The binder covers a largely helical surface of an RNA polymerase sigma-70 region 2 domain-containing protein from Chryseobacterium, where aromatic, aliphatic and cysteine side chains lie among charged ones. The starting design is a 67-residue minibinder that lays two helices across this surface.

Target sequence: MTKDVLQKYTDYELCSLIQQKNKSGFDLLYDQYCCLLYGLALKSVRSPEAAVEIVTITFENAWKTIHLYNHRKMKLSVWLVIVFINSTKKYLSSKNIAYTYNPKNFPSFIFDVVQDKAS

Starting binder sequence: MELSEDEAEAIERYVEREIREFEEFLRARRRGRLDESDPQTRHWARALRASNAQKRRFLNRSPLFAQ

In silico complex, binder last:
Amino acid sequence: MTKDVLQKYTDYELCSLIQQKNKSGFDLLYDQYCCLLYGLALKSVRSPEAAVEIVTITFENAWKTIHLYNHRKMKLSVWLVIVFINSTKKYLSSKNIAYTYNPKNFPSFIFDVVQDKAS
Amino acid sequence: MELSEDEAEAIERYVEREIREFEEFLRARRRGRLDESDPQTRHWARALRASNAQKRRFLNRSPLFAQ
């Protein structure tokens, strides 16, 4: 009965649950996307603690702004990564951490944190 | 979100690649065939452990995620 692979609702269904403040919508959003976002954060920053903070901020911002999401124009996964990118920029700036941002840096280096100028 | 069409397309390709890698990891994990010498496998295993470890914190401590 239970699938072992991550279960996906349609983007509309998940968005609707969250906008109705349905607790199940929270659980599904986290379960569906948490590993993707942690993977991106761990590729983006060196500190596991910073990665946790960035993912936390990302979900908080997604919750606050999901009413602006239009499932007819963009996949939810893409929208969430955009929220992640903006949240990462804000986090790094608030910590005064220098970085470069280059979305053309495939496969993994959207952000490149600059730390080694002191040596 | 104010993105250029080129930037949005690049992000979409990036997301699709990352999702494909994660799905490959999940398939290998289900079949008991994880190759621990593979950096990609270790990366997604670490991400999965982190996500599982933090789930209760999200559900119990954030005002936005509390019932």
């Amino acid at each position: 009965m239970t699938k072992d692979v991550l279960q996906k609702y349609t983007d509309y269904e998940l968005c609707s649950l969250i906008q109705q403040k349905n607790k199940s919508g929270f659980d599904l959003l986290y379960d569906q996307y948490c590993c993707l976002l942690y993977g991106l954060a761990l590729k983006s920053v060196r500190s596991p603690e910073a990665a946790v903070e960035i993912v936390t901020i990302t979900f908080e911002n997604a919750w606050k702004t999901i009413h602006l999401y239009n499932h007819r124009k963009m996949k939810l996964s893409v929208w969430l990564v955009i929220v992640f990118i903006n949240s990462t920029k804000k986090y790094l700036s608030s910590k005064n951490i220098a970085y470069t941002y280059n979305p053309k840096n495939f496969p993994s280096f959207i952000f490149d944190v600059v730390q080694d100028k002191a040596s | 979100m104010e993105l250029s069409e080129d930037e949005a397309e690049a992000i979409e390709r990036y997301v699709e690649r990352e999702i494909r890698e994660f799905e490959e990891f999940l398939r290998a994990r289900r079949r008991g065939r994880l190759d621990e010498s593979d950096p990609q496998t270790r990366h997604w295993a670490r991400a999965l452990r982190a996500s599982n470890a933090q789930k209760r914190r999200f559900l119990n401590r954030s005002p936005l995620f509390a019932q």

All structures and effects described here are computed rather than measured, and each effect reflects how a predictive model rates the interface. Each candidate is made from, and compared with, the incumbent, the best design so far. Mutations always refer to the binder.

## Candidate 1: E16D/E21D

Two glutamates in the first helix are shortened: binder Glu16, which forms a salt bridge with target Lys75, and Glu21, which has no steady partner. The pair is predicted to be tolerated, and the starting design remains the incumbent. Asp16 keeps the bridge, suggesting that charge matters more here than reach.

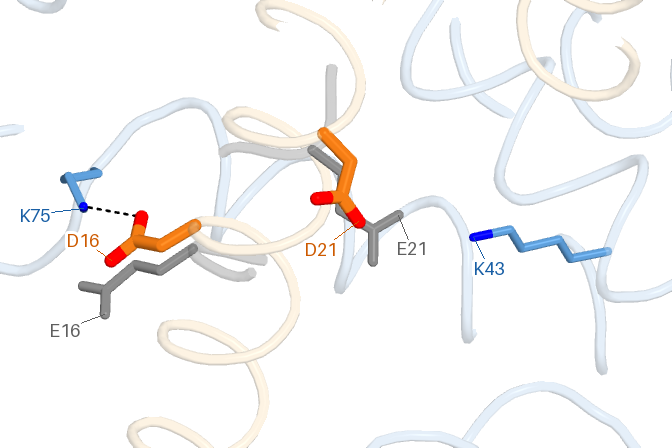
E16D/E21D near target Lys43 and Lys75, with old side chains in gray, new ones in orange and target residues in blue. Dashes in these pictures mark polar contacts in a single prediction; the description keeps to bonds found in a majority of the models.

## Candidate 2: A10L/A47I

Binder Ala10 rests on target Phe106, while Ala47 grazes target Cys35, Tyr38 and Gly39. Enlarging both leaves the prediction about level. Ile47 settles against Cys35, but Leu10 only skims the target, and binder His43, Trp44 and Arg46 lose contacts, possibly offsetting the gain.

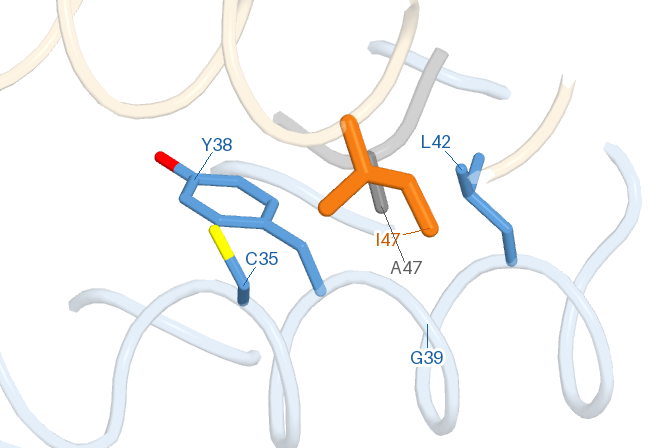
A47I beside target Cys35, Tyr38, Gly39 and Leu42.

## Candidate 3: E23A/A47M

Alanine replaces binder Glu23, the salt-bridge partner of target Lys8, and methionine replaces the scarcely engaged Ala47. This candidate comes out ahead in the prediction and becomes the incumbent. Ala23 has no steady contact, whereas Met47 spans target Cys35, Tyr38 and Leu42. Its long, flexible chain probably suits this hydrophobic patch, although the two mutations are not tested separately.

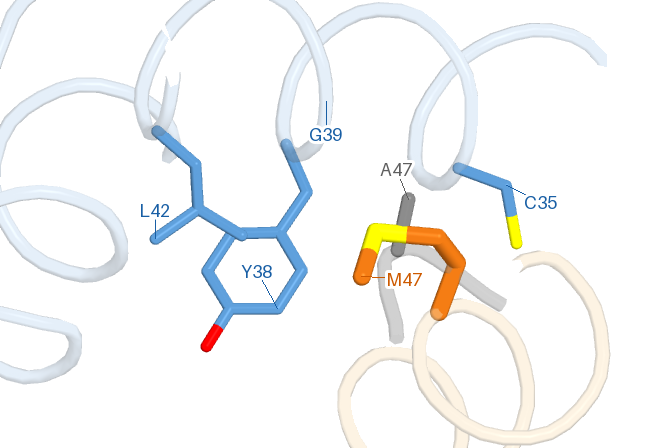
A47M beside target Cys35, Tyr38, Gly39 and Leu42.

## Candidate 4: S51A/R61E

Binder Ser51 sits against target Cys34 and shares a backbone hydrogen bond with target Tyr30; Arg61 pairs with target Glu60. The mutations are predicted to be neutral. Ala51 preserves the serine's contacts, so the hydroxyl appears dispensable, and Glu61 loses the salt bridge at no evident net cost.

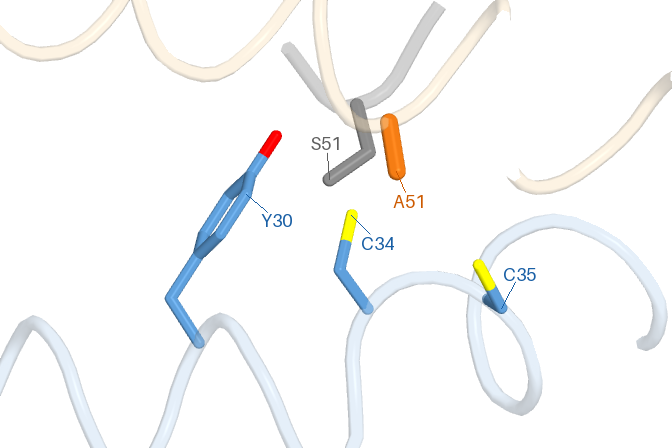
S51A with target Tyr30, Cys34 and Cys35.

## Candidate 5: A8S/E18F/L26K/L48F

Binder Glu18, Leu26 and Leu48 touch target Leu36, Leu6 and Cys35, respectively, while Ala8 has no steady partner. Together, the replacements are predicted to destabilize the complex and are discarded. Phe18 adds contact with Cys35 and Ser8 brushes target Val78, but Lys26 and Phe48 disengage, and binder Trp44 and Met47 lose packing. Weaker hydrophobic coverage is a plausible cause, though no single mutation can be blamed.

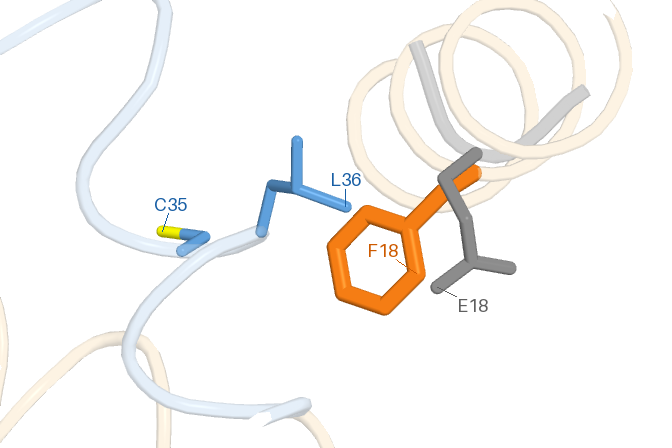
E18F next to target Cys35 and Leu36.

## Candidate 6: E12D/S51A/R61D/S62N

Alongside Ser51 and Arg61, this candidate alters binder Glu12, which bridges to target Lys75 and touches Val78, and binder Ser62, which meets target Phe26 and Trp63. The prediction hardly moves. Asp12 and Ala51 retain their predecessors' contacts. Asp61 loses target Glu60, but Asn62 now hydrogen-bonds to it, perhaps in compensation.

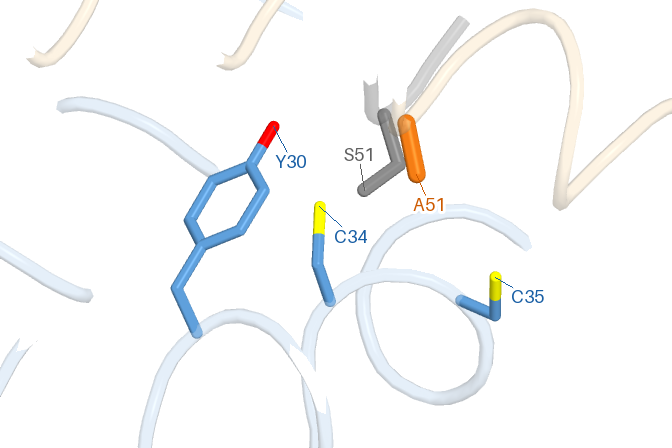
S51A amid target Tyr30, Cys34 and Cys35.

## Candidate 7: S51F/A66E

Phenylalanine replaces the small binder Ser51 beside target Tyr30 and Cys34, and the unengaged Ala66 becomes glutamate. The pair is predicted to be damaging and is not kept. Phe51 touches target Tyr30, Cys34, Tyr38 and Val55, yet the backbone hydrogen bond disappears. Since Glu66 stays free, the likelier explanation is that the bulky ring prevents a close fit.

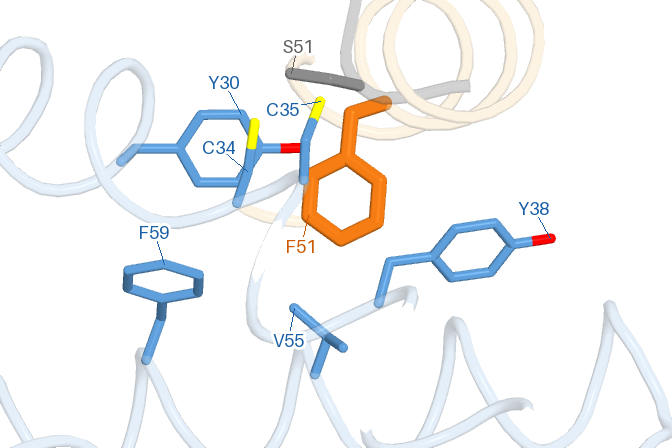
S51F among target Tyr30, Cys34, Cys35, Tyr38, Val55 and Phe59.

## Candidate 8: L3A/Q54M

In the incumbent, binder Leu3 lies on target Ile82 and Gln54 on target Val52. Their mutation is predicted to stabilize the complex, and both changes are carried forward. Ala3 still meets Ile82, while Met54 reaches target Cys34, Tyr38, Val52 and Val55. Exchanging a polar amide for a nonpolar chain in this hydrophobic setting probably helps, though L3A may contribute.

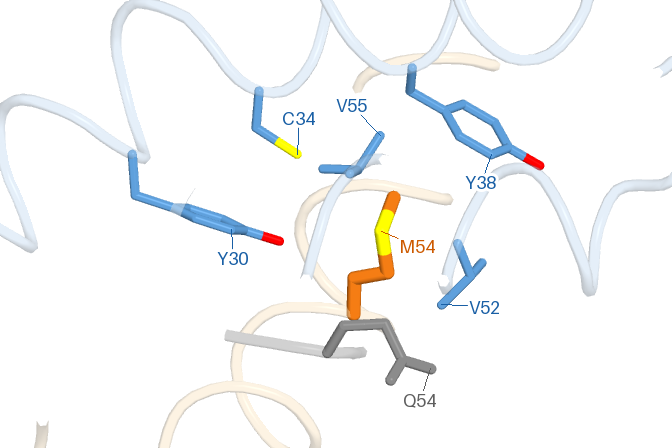
Q54M with target Tyr30, Cys34, Tyr38, Val52 and Val55.

## Candidate 9: M47I/M54S

Binder Met47 and Met54, which both contact target Tyr38 and its nonpolar neighbors, give way to shorter residues. The candidate falls behind in the prediction, so the methionines stay. Ile47 holds only target Cys35, and Ser54 merely grazes target Tyr30, Tyr38 and Val52. The lost packing apparently outweighs new contacts near the target's N-terminus.

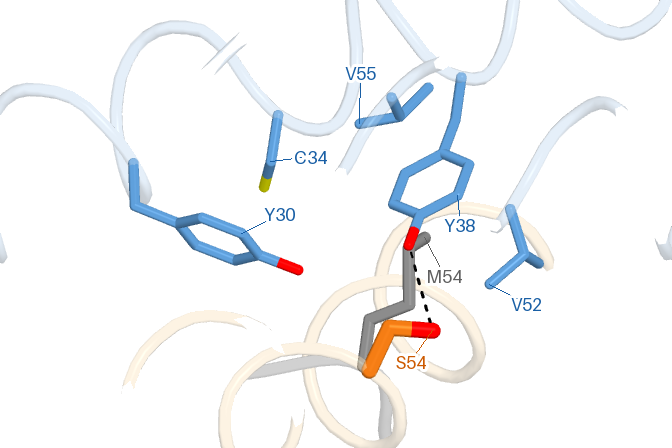
M54S with target Tyr30, Cys34, Tyr38, Val52 and Val55.

## Candidate 10: M1Q/S51A

Binder Met1, which touches target Val83, becomes polar, and Ser51 again loses its hydroxyl beside target Tyr30 and Cys34. No clear change is predicted. Gln1 only brushes target Ile82 and Asn86, and Ala51 keeps the backbone bond, suggesting that neither original side chain is essential.

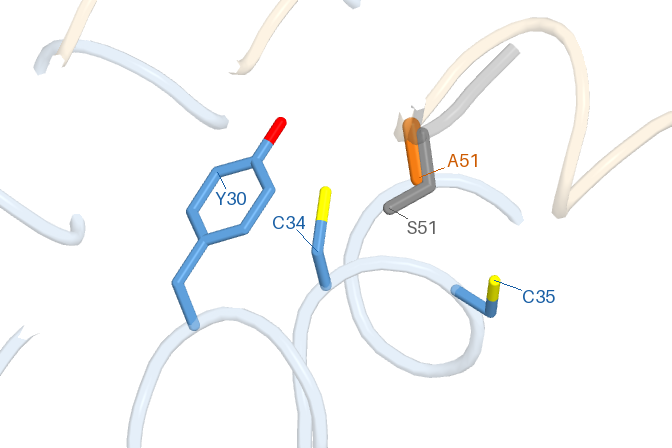
S51A near target Tyr30, Cys34 and Cys35.

## Candidate 11: F22Y/R61E

Binder Phe22 rests on target Cys35; Arg61, in this incumbent, bridges to target Glu53 and touches Thr56. The substitutions are predicted to be tolerated. Tyr22 packs as the phenylalanine does, presumably because the ring is preserved. Glu61 disengages, while binder Lys55 gains a salt bridge with target Asp27.

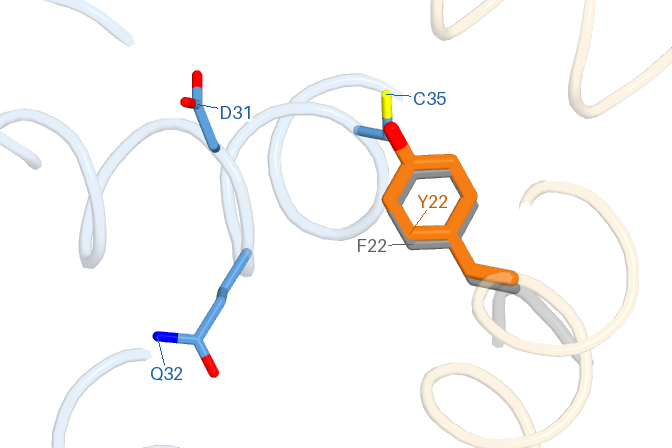
F22Y alongside target Asp31, Gln32 and Cys35.

## Candidate 12: Y14W/L48Q/L59F/L64A

Binder Tyr14 lies against target Leu40, Phe106 and Pro107, and the three leucines touch target Cys35, Phe26 and Trp63, respectively. The candidate comes out about even in the prediction. Trp14 adds target Leu36, Gln48 nearly leaves Cys35, Phe59 shifts to target Asp27, and Ala64 forms a backbone hydrogen bond with Trp63. Gains and losses may cancel.

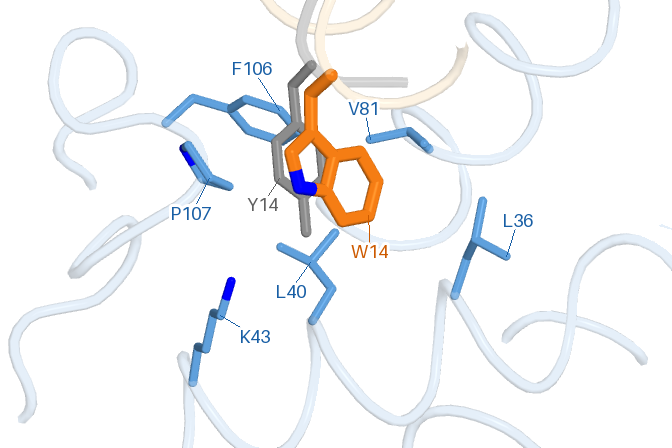
Y14W among target Leu36, Leu40, Lys43, Val81, Phe106 and Pro107.

## Candidate 13: E18M/R61T

Two binder charges are removed: Glu18, against target Leu36, and Arg61, against target Glu53 and Thr56. The predicted effect is negligible. Met18 simply keeps the Leu36 contact, and Thr61 finds no steady partner, a further hint that the arginine's salt bridge contributes little.

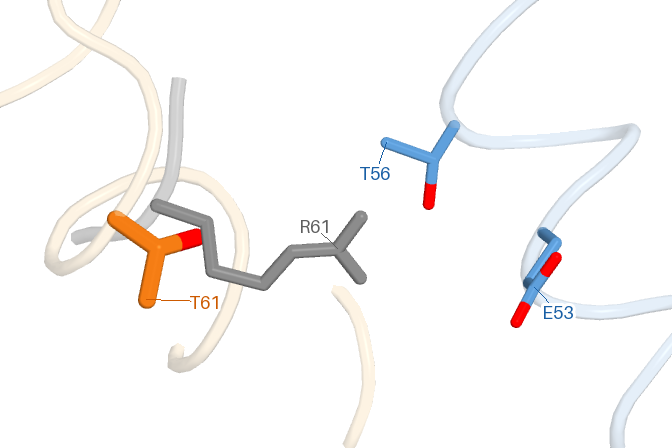
R61T near target Glu53 and Thr56.

## Candidate 14: F58Q/A66D

Binder Phe58 contacts target Phe26, Thr56, Phe59 and Glu60, whereas Ala66 is free. Making both polar is predicted to be tolerated. Gln58 only skims target Tyr30 and Thr56, Asp66 stays free, and binder Leu64 picks up Phe26. The contacts do not readily explain why losing the ring costs so little.

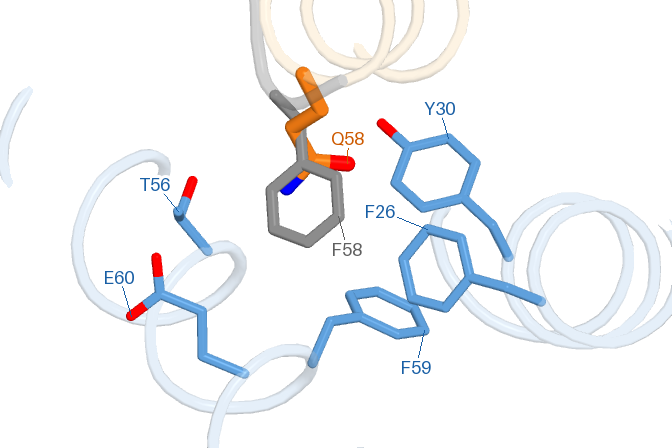
F58Q facing target Phe26, Tyr30, Thr56, Phe59 and Glu60.

## Candidate 15: E12D/F58M

Binder Glu12, beside target Lys75 and Val78, is shortened, and methionine replaces the broadly packed Phe58. The prediction again stays about level. Asp12 maintains the salt bridge, and Met58 lies on target Tyr30, Val55 and Thr56, so this site seems not to require an aromatic residue.

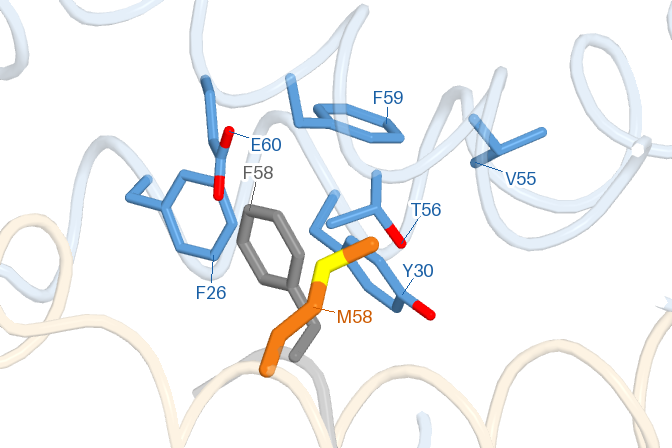
F58M facing target Phe26, Tyr30, Val55, Thr56, Phe59 and Glu60.

## Candidate 16: A8K/L48M

Binder Ala8 grazes target Val78, and Leu48 rests on target Cys35. Mutating them is predicted neither to stabilize nor to destabilize the complex. Lys8 reaches target Met74 while Met48 loosens from Cys35, possibly an even trade.

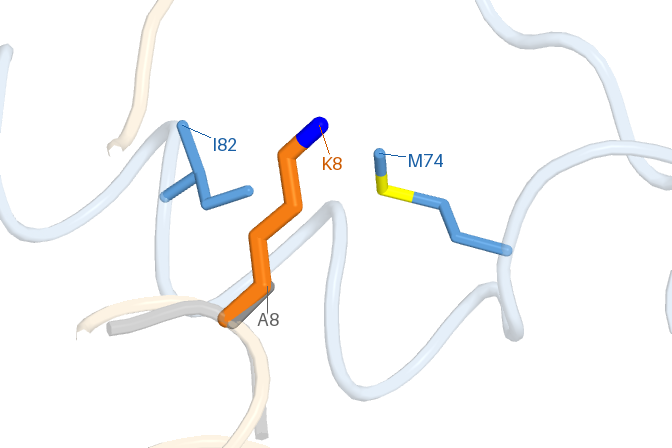
A8K beside target Met74 and Ile82.

## Candidate 17: E12D/I19M/F58L/L59F

Binder Glu12 pairs with target Lys75, and Ile19 only brushes target Tyr33, Leu36 and Ser77. Binder Phe58 covers the patch around target Thr56, and Leu59 touches target Phe26. The combination is predicted to be advantageous and becomes the incumbent.

Met19 now fits against target Gln32, Tyr33 and Leu36, and binder Ala23, Leu26 and Arg27 gain contacts with the target's N-terminal segment. Asp12 keeps its bridge, Leu58 retains only Thr56, and binder Phe59 meets target Asp27. Because E12D, L59F and other changes at position 58 occur in neutral candidates, the longer reach of Met19 is a plausible source of the gain, but it is never isolated.

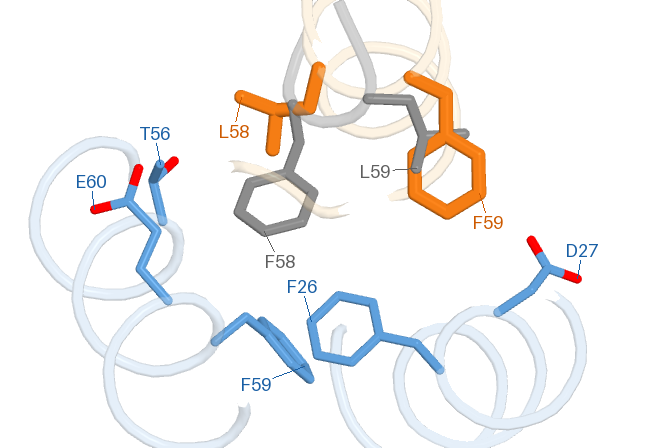
F58L/L59F with target Phe26, Asp27, Thr56, Phe59 and Glu60.

## Candidate 18: S51G/L58I

Binder Ser51, beside target Tyr30 and Cys34, loses its side chain, and Leu58, on target Thr56, becomes isoleucine. The result is a near tie in the prediction, and the incumbent stands. Gly51 gives up Cys34 but preserves the backbone hydrogen bond, which may be what matters there. Ile58 adds target Tyr30 and Trp63 without evident net benefit.

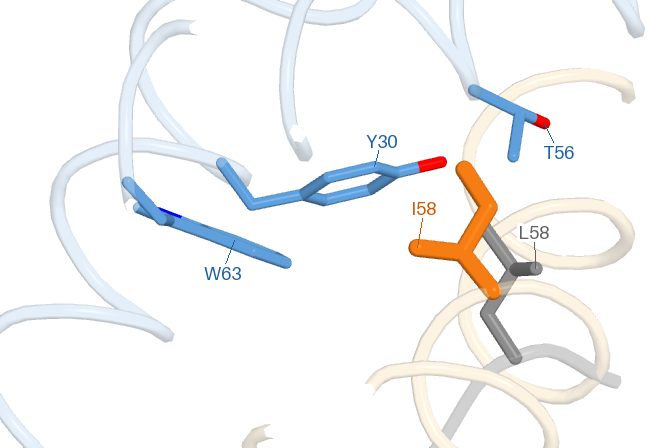
L58I against target Tyr30, Thr56 and Trp63.

## The final design

Candidate 17 is the best overall and comes out far ahead of the starting design in the prediction, with a confidently modelled interface. It carries L3A/E12D/I19M/E23A/A47M/Q54M/F58L/L59F.

Final binder sequence: MEASEDEAEAIDRYVEREMREFAEFLRARRRGRLDESDPQTRHWARMLRASNAMKRRLFNRSPLFAQ

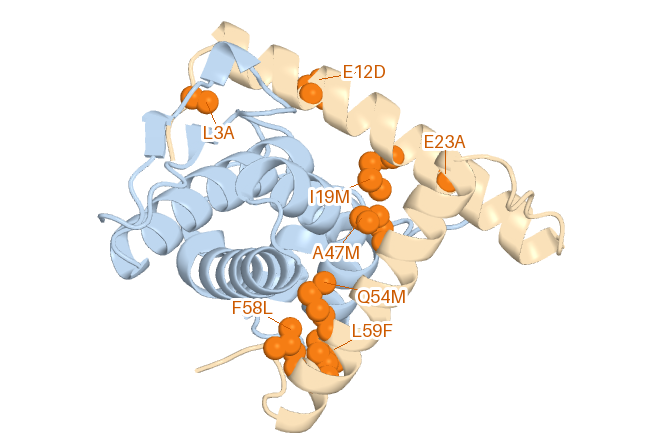
The final complex, with the target in pale blue, the binder in pale orange and side chains that differ from the start as orange spheres.

## What the predictions favor

The predictions favor long, flexible, nonpolar side chains around the target surface from Tyr33 to Leu42. Methionines at binder positions 47 and 54 share target Tyr38, and another at 19 covers target Tyr33 and Leu36, although each arrives with other mutations. Binder position 51 suits a small residue (serine, alanine or glycine) that preserves the backbone hydrogen bond with target Tyr30.

In the model, this core is supported by binder Ile11 and aromatic residues at 14, 22 and 44. Acidic residues at binder positions 12 and 16 pair with target Lys75, and binder Lys55 pairs with target Asp27 and Asp31. Binder positions 58 and 61 accept varied chemistry.

The changes to avoid, each seen only in combination, are a bulky ring at 51, shorter side chains at 47 and 54, and replacements that pull 26 and 48 off the target together.